# A nanobody against a VapC family toxin

A helix-borne tyrosine is the landmark of this site on a type II toxin-antitoxin system VapC family toxin. Leucine and valine side chains lie near it, and several charged residues surround them. The binder was a nanobody (VHH), altered one residue at a time. Nothing was measured in a laboratory: every structure and every effect described here was computed.

Target sequence: MIGLDTNVVVRYLVQDDPRQSPIASALIEDLTEADPGYLSLVTVVEVYWVLRRAYKVPGARCVEVLNGLLDARELRVERDEVVRSALAECRSGVDFADAVIAELGRAAGCQRTETFDRRAARHHAMHLIDEGAAAPNRPEPAATSSTSSEKTGLASTTAPVHTRTSG

Starting nanobody: DVQLVESGGGLVQPGGSLRLSCAASESISSILTLAWYRQGPGEQRELVAVIYFLGKTEYADSVKGRFTISRDNAKNMVYLLMSNLRPEDTAVYYCNRKNKGPWGQGTQVTVSS

Here is the predicted structure of the unmutated complex.
Amino acid sequence: MIGLDTNVVVRYLVQDDPRQSPIASALIEDLTEADPGYLSLVTVVEVYWVLRRAYKVPGARCVEVLNGLLDARELRVERDEVVRSALAECRSGVDFADAVIAELGRAAGCQRTETFDRRAARHHAMHLIDEGAAAPNRPEPAATSSTSSEKTGLASTTAPVHTRTSG
Amino acid sequence: DVQLVESGGGLVQPGGSLRLSCAASESISSILTLAWYRQGPGEQRELVAVIYFLGKTEYADSVKGRFTISRDNAKNMVYLLMSNLRPEDTAVYYCNRKNKGPWGQGTQVTVSS
Repeated sequence: MIGLDTNVVVRYLVQDDPRQSPIASALIEDLTEADPGYLSLVTVVEVYWVLRRAYKVPGARCVEVLNGLLDARELRVERDEVVRSALAECRSGVDFADAVIAELGRAAGCQRTETFDRRAARHHAMHLIDEGAAAPNRPEPAATSSTSSEKTGLASTTAPVHTRTSG
Repeated sequence: DVQLVESGGGLVQPGGSLRLSCAASESISSILTLAWYRQGPGEQRELVAVIYFLGKTEYADSVKGRFTISRDNAKNMVYLLMSNLRPEDTAVYYCNRKNKGPWGQGTQVTVSS
């Protein structure tokens, strides 16, 4: 059994690189049920994100692709039950990464997952934090922290926790 | 095992068209790569067309511009639209997962004046 990195899976699915895509195809097509490829949960989430953001693949199409990967006998997916539940929630408009976070929280025995994101809170296991009524204002001592954003993307209320760009 | 059954072959004049169909016994949504192959008299089976899950297609040089592969996951169907047919396109055509067996019965295409 061999592990498959995000870029191998993406080169196979997209077929956009004249050198790497044939190599990825040969590798994946040689897999069998007895000697499968392994996809970690992180790889699955990255594949979804890359298809959505870099390749502009519609969300419904990404869900079909990931269900296809789950159903392929030559592939083993980490926590495939979590991935399937998360993909089912995408049909309700929940982002896949948020659905995975919520489903992992449930599997760990969490009562709920707290979020600031209204879209994520569409998931039945997520709870939208009320920013306006529950937070007391307390003055804090002035703190000198050199806060340079480590990435050019600002920390916004919509920034995903997993902002890794492969490629 | 998903069974794939080919149909739509027949006798056609040169320059004619045919649409081959491939029906799956189960959902093809689990099959990442689907392909059409052909085997002419006394020849080895050759790859004709490939369709990947995201819809990217590849063709043998001999059929490029004349043949179109497509898949319909909702209907569990794969198609090969063949246009401007030539006598050298005469073969038994097979639908399968790329580089996977077993093979079906195929469908005969004969291009003859």

Residues are numbered sequentially along each chain, not by an antibody convention. In the starting model, the binder's CDR1 loop lay against target Y12, L69 and D71. CDR2 covered target Y12 through Q15 and the helix bearing R61 and V65, while CDR3 reached target E29 and L31. Each candidate was made from the best design so far, called the parent, and compared with it.

## The three loops around target Y12, D71 and E29

The first candidate changed Y to L at position 52 in CDR2, where the tyrosine rested against target Y12 and Q15. Predicted binding was weaker, and the parent was kept. Leucine touched Q15 but not Y12. Binder F53 also lost its backbone hydrogen bond to target R61, and binder L54 its contact with target V14, suggesting that position 52 influenced how the whole loop sat.

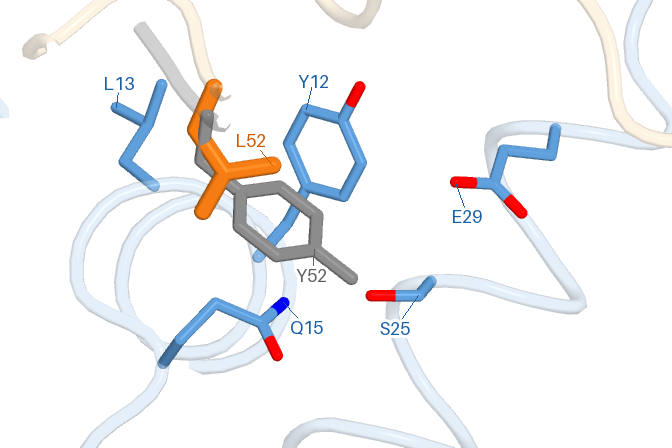
Y to L at binder position 52, with the old side chain in gray, the new one in orange, and target residues including Y12 and Q15 in blue. Only one of the repeated predictions is pictured each time, with dashes for its possible hydrogen bonds; the text goes by what most predictions agree on, which may be fewer bonds.

In CDR1, the replacement of S by R at position 29 altered a residue that only grazed target G68 and D71. It was predicted to be neutral and was not adopted. Arginine lay against target N67 and formed a salt bridge with D71. Such pairs often yield little at a protein surface, where water already satisfies both charges.

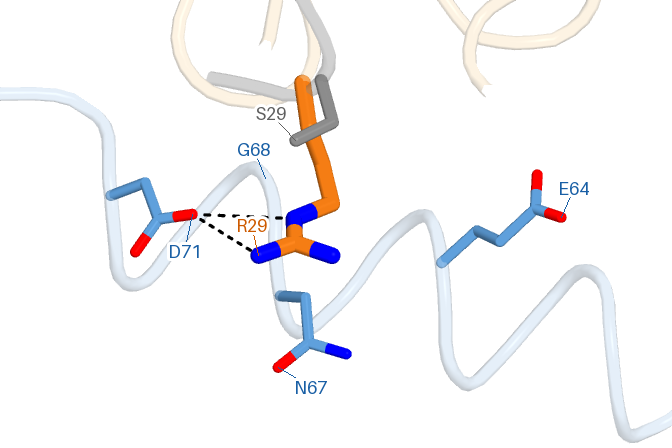
S to R at binder position 29, beside target N67, G68 and D71.

Changing N to S at position 99 tested a CDR3 residue in slight contact with target E29. The candidate ranked level with the parent, which stayed. Serine was just as marginal a partner for E29, and binder K100 lost its hydrogen bond to the backbone of target L31. Neither the asparagine nor that bond appeared to matter much.

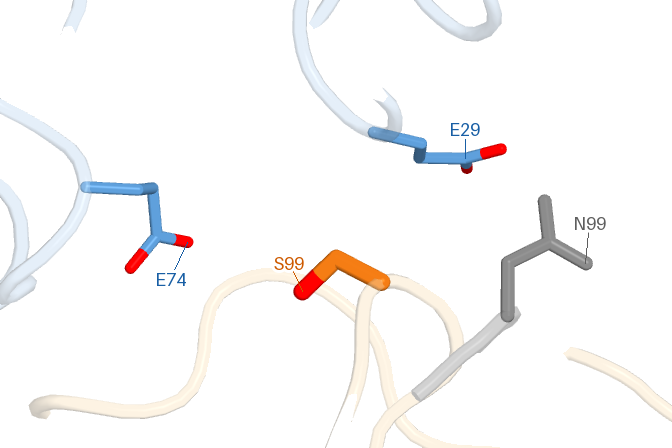
N to S at binder position 99, with target E29 and E74.

Another candidate changed S to H at position 29, again replacing the serine that brushed target G68 and D71. Predicted binding was essentially unchanged, so serine remained. Histidine leaned on D71 and hydrogen-bonded to it. As with arginine, a new polar contact probably did little more than repay the cost of displacing water.

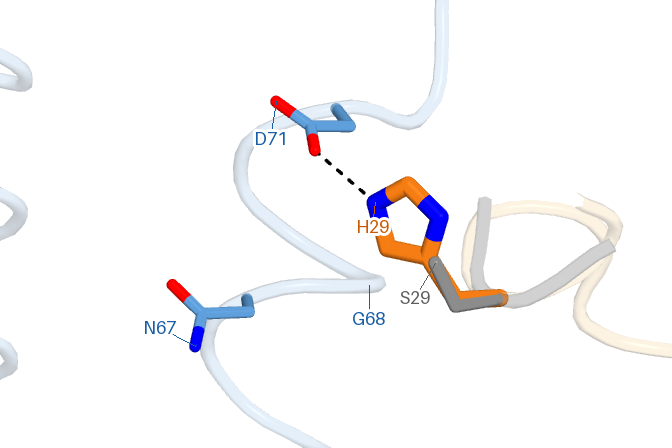
S to H at binder position 29, near target N67, G68 and D71.

The replacement of Y by M at position 52 put a flexible chain where the ring had met target Y12 and Q15. It was predicted to be deleterious and was discarded. Methionine retained only the Q15 contact. Binder L54 gained a contact with target R61, but binder K56 lost its hydrogen bond to the Q15 backbone. Methionine seemed a poor substitute for the ring beside Y12.

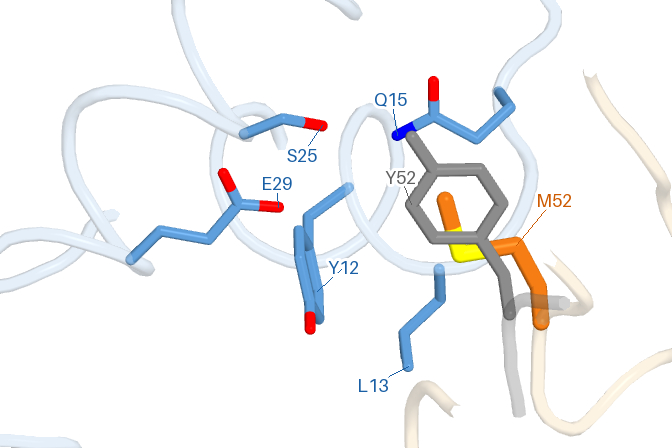
Y to M at binder position 52, with target Y12, L13 and Q15.

In CDR3, K to N at position 98 replaced a lysine that lay along target E29 and formed a salt bridge with it. This candidate ranked lower and was dropped. Asparagine scarcely reached E29, and the bond from binder K100 to the target L31 backbone disappeared, although binder L54 picked up target R61. Because the K100 bond had been lost harmlessly before, the likelier cause was the missing length and positive charge at position 98.

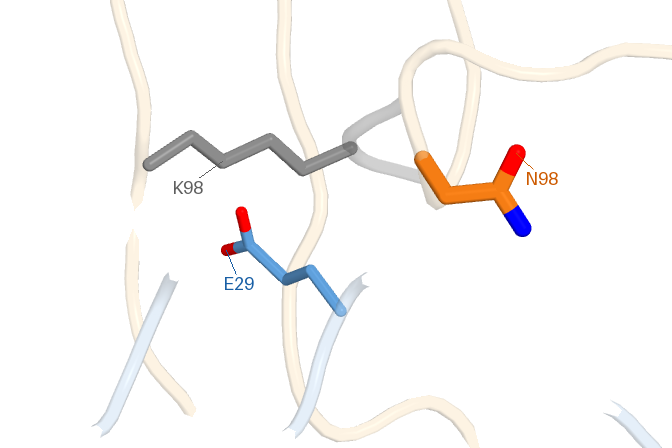
K to N at binder position 98, opposite target E29.

Nearby, K to R at position 100 exchanged a side chain that hydrogen-bonded to the backbone of target E29 and L31. The predicted effect was negligible, and lysine was retained. Arginine made both of the same bonds. Either long, positively charged donor could apparently serve these backbone carbonyls.

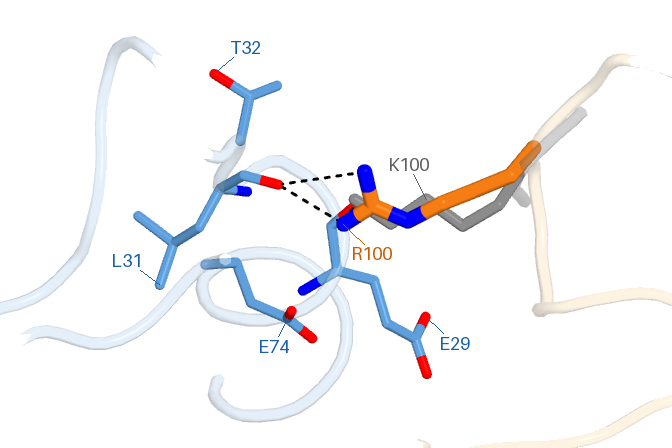
K to R at binder position 100, with target E29, L31 and T32.

## CDR2 and the target segment from Y12 to Q15

Changing Y to E at position 52 placed an acid at the site of the tyrosine's contacts with target Y12 and Q15. Predicted binding was much weaker, and the candidate was rejected. The model could not place the binder reliably, so no new contacts could be assigned. A carboxylate is costly to remove from water, and it may have found no compensating partner here.

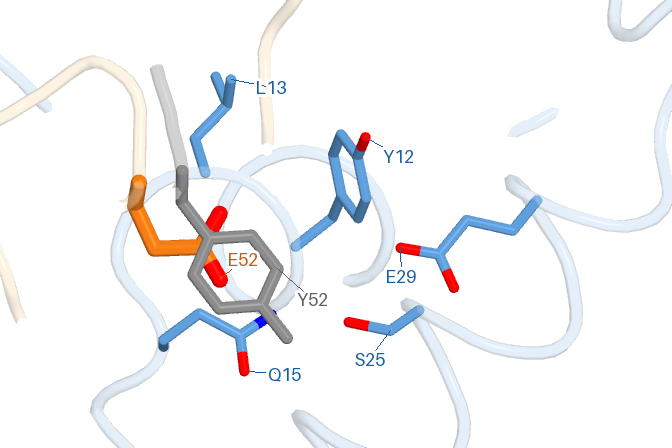
Y to E at binder position 52, with target Y12, Q15 and E29.

The next candidate changed Y to I at position 52, setting a branched hydrocarbon in place of the ring against target Y12 and Q15. By the model it was less likely to bind, and tyrosine stayed. Isoleucine kept both contacts, but binder L54 traded target V14 for R61, and binder K56 lost its bond to the Q15 backbone. Merely touching the same residues was evidently not enough.

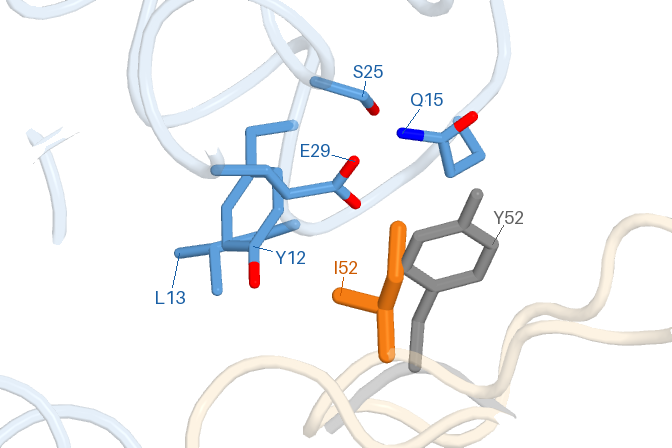
Y to I at binder position 52, beside target Y12 and Q15.

Further along CDR2, L to D at position 54 replaced a leucine nestled among target L13, V14 and V65. The replacement was predicted to diminish binding severely and was not kept. No trustworthy arrangement of the complex emerged. Forcing a negative charge against three nonpolar side chains was a plausible cause.

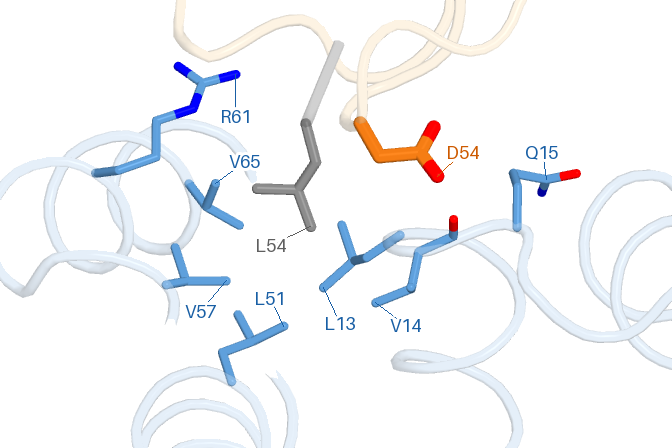
L to D at binder position 54, with target L13, V14, R61 and V65.

## CDR1 and CDR2 along the helix from R61 to D71

In CDR1, S to G at position 30 removed a side chain that pressed against target D71. It was predicted to be beneficial, and this candidate became the parent. Glycine only skimmed target G68, D71, A72 and E74, but the neighboring binder S29 now hydrogen-bonded to D71. The extra room or backbone freedom may have let the loop settle more comfortably against the helix.

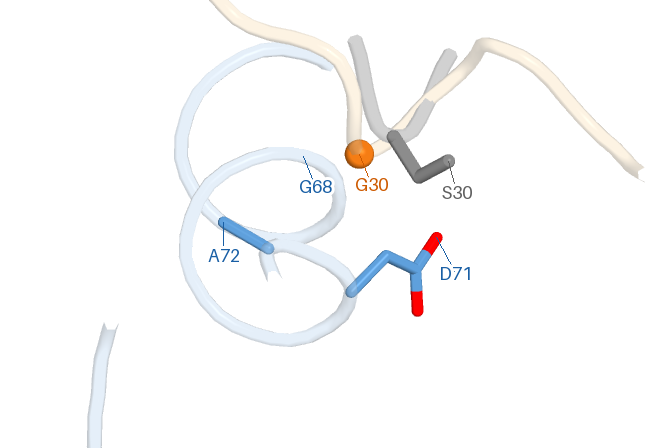
S to G at binder position 30, near target G68, D71 and A72.

On this parent, Y to L at position 52 was tried again, with the tyrosine still resting on target Y12 and Q15. The candidate ranked lower and was set aside. This time leucine preserved both contacts, so the contacts alone did not explain the loss. All three nonaromatic hydrophobic side chains tried here had fallen short of tyrosine.

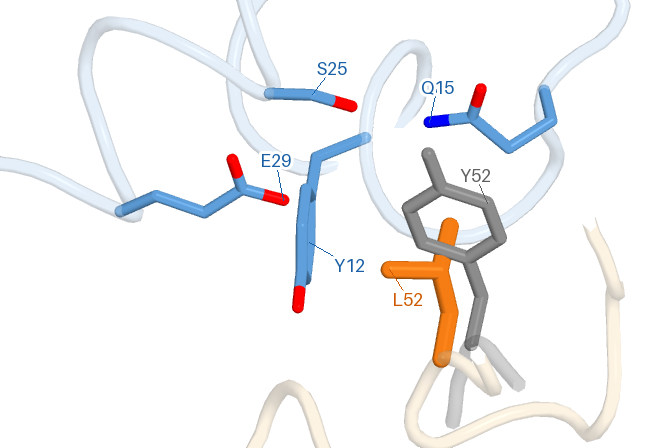
Y to L at binder position 52 in the G30 parent, with target Y12 and Q15.

The replacement of F by V at position 53 shrank a CDR2 residue that, in this parent, lay against target L13, V65 and G68. It was predicted to boost binding and was carried forward with G30. Valine gave up the ring's broad contact, and its backbone hydrogen-bonded to target R61. The ring may have been too bulky for the loop to sit well against the helix.

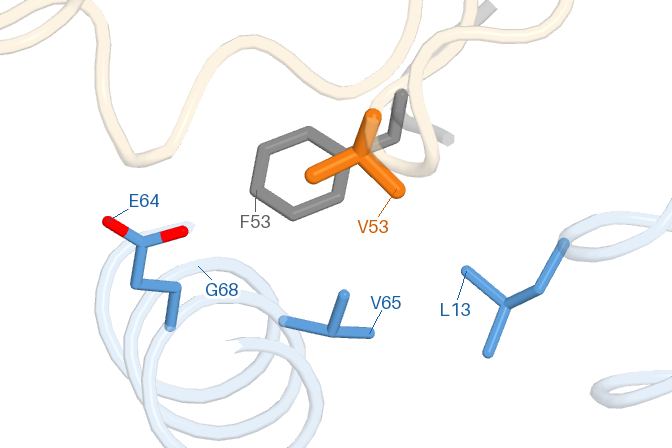
F to V at binder position 53, with target L13, V65 and G68.

Back in CDR1, S to F at position 29 replaced the serine that now hydrogen-bonded to target D71. Predicted binding was weaker, so the parent stood. Phenylalanine made only glancing contact with target E64, N67, G68 and D71, and a new salt bridge between binder R97 and target E74 did not compensate. Unlike serine, histidine or arginine, this ring could offer D71 no polar partner, which probably accounted for the loss.

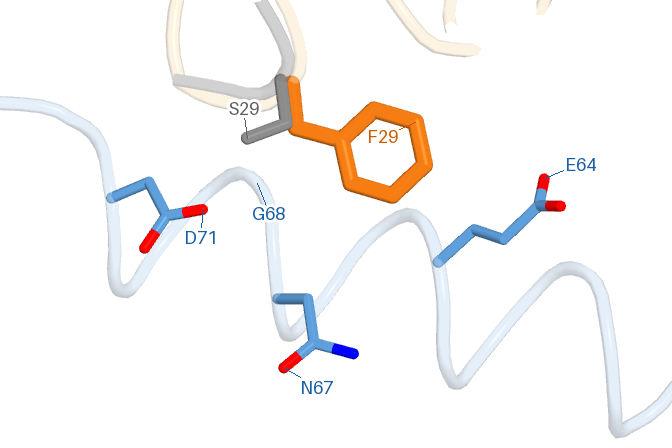
S to F at binder position 29, beside target E64, N67, G68 and D71.

## The nonpolar patch beside target Y12

A candidate with L to W at position 54 enlarged the residue that touched target L13, V14 and V65 and, in this parent, bonded through its backbone to R61. It was predicted to be strongly deleterious and was abandoned. Tryptophan touched L13 and V65 and hydrogen-bonded to the L13 backbone, while binder K56 gained a bond to the target V14 backbone. However, position 54 lost its own V14 contact and its R61 bond. The large ring probably did not fit without displacing the loop.

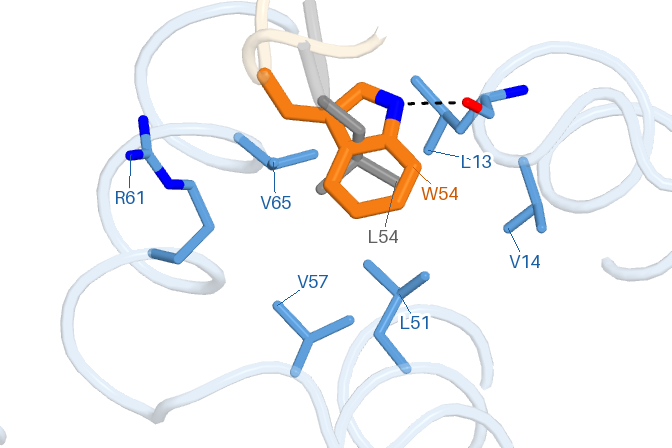
L to W at binder position 54, among target L13, V14, R61 and V65.

Changing L to G at position 54 removed the side chain from target L13, V14 and V65 altogether. The effect was predicted to be neutral, and leucine was kept. Glycine preserved the backbone bond to R61. Binder L32 gained a backbone bond to target Y12 and contacts with E74 and L75, while binder K56 and K100 lost their bonds to the backbone of target Q15 and L31, respectively. The leucine thus seemed dispensable, perhaps because the binder could resettle, whereas bulk or negative charge was poorly tolerated.

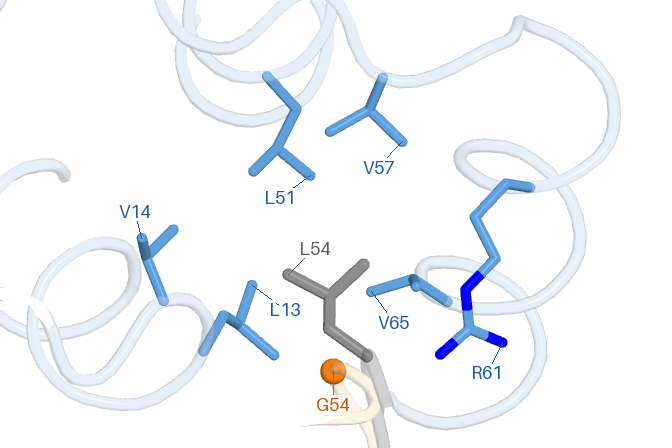
L to G at binder position 54, with target L13, V14, R61 and V65.

Next came Y to N at position 52, a small amide in place of the ring that met target Y12 and Q15. Predicted binding was much stronger, and the candidate became the parent, with G30 and V53 retained. Asparagine lay against Y12 and hydrogen-bonded to the backbone of both Y12 and L13. Binder L32 exchanged its packing on Y12 for a backbone bond to it and contacts with target E74 and L75. Binder K56 lost its bond to target Q15, and binder N99 lost one to target E29.

L32 had made the same gains in the neutral G54 candidate, so the asparagine's own bonds were the likelier source of the advantage. A short, uncharged amide can donate hydrogen bonds to backbone carbonyls, which leucine, isoleucine, methionine and charged glutamate side chains cannot do.

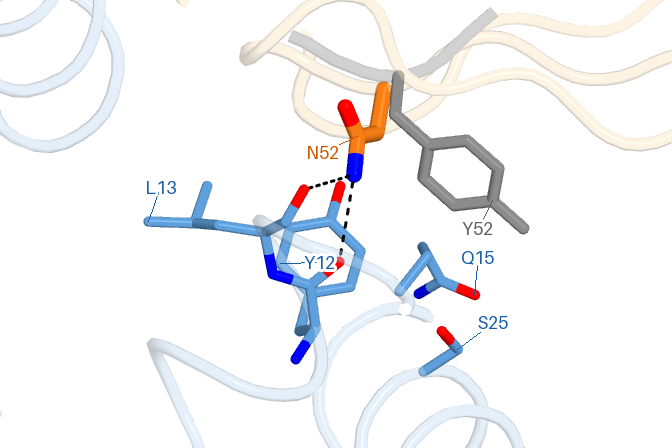
Y to N at binder position 52, beside target Y12, L13 and Q15.

The replacement of V by P at position 53 constrained the backbone at a residue that now touched target V65. The candidate ranked alongside the parent, and valine remained. Proline lay against target Y12 and L13 and made a backbone bond to R61. Binder T33 took over from L32 in making a backbone bond to Y12, and binder L54 reached target V57. Either compact nonpolar residue seemed to suit the space.

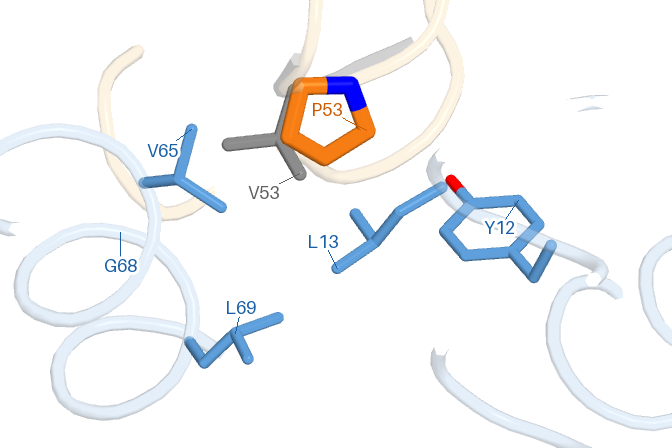
V to P at binder position 53, with target Y12, L13, V65 and L69.

## The assembled interface

The best design carried three replacements: S to G at position 30, F to V at position 53 and Y to N at position 52. It ranked far higher than the starting nanobody, and its interface was modelled with confidence.

Best design: DVQLVESGGGLVQPGGSLRLSCAASESISGILTLAWYRQGPGEQRELVAVINVLGKTEYADSVKGRFTISRDNAKNMVYLLMSNLRPEDTAVYYCNRKNKGPWGQGTQVTVSS

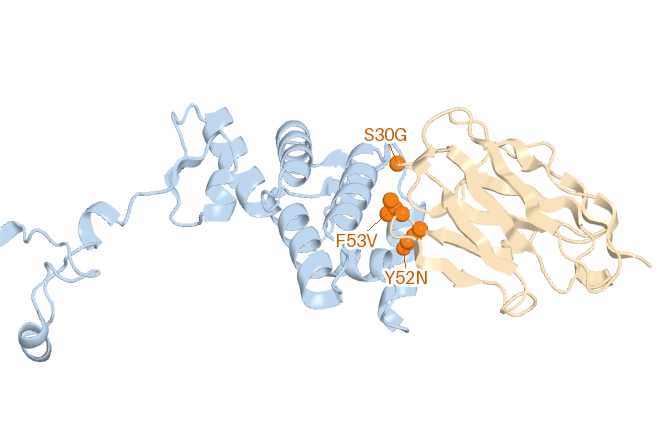
The whole complex, with the target in pale blue, the binder in pale orange, and the side chains that differ from the start as orange spheres.

The predictions favored an interface centered on target Y12, which formed hydrogen bonds with binder L32, T33 and N52. Position 52 mattered most. Asparagine, bonding to the backbone of target Y12 and L13, was preferred there, while leucine, isoleucine, methionine and especially glutamate were disfavored. Position 53 suited a compact residue such as valine or proline. Position 54, facing target L13, V14 and V65, accepted leucine or glycine, both keeping a backbone bond to target R61, but tryptophan and aspartate were heavily penalized.

Beside target D71, the predictions favored glycine at binder position 30 and a polar residue rather than phenylalanine at position 29. Around target E29, they favored keeping lysine at position 98, accepted lysine or arginine at position 100, and were indifferent between asparagine and serine at position 99. Overall, the modelled target preferred compact side chains and well-placed bonds to its backbone, with bulky rings and acids kept away from its nonpolar patch.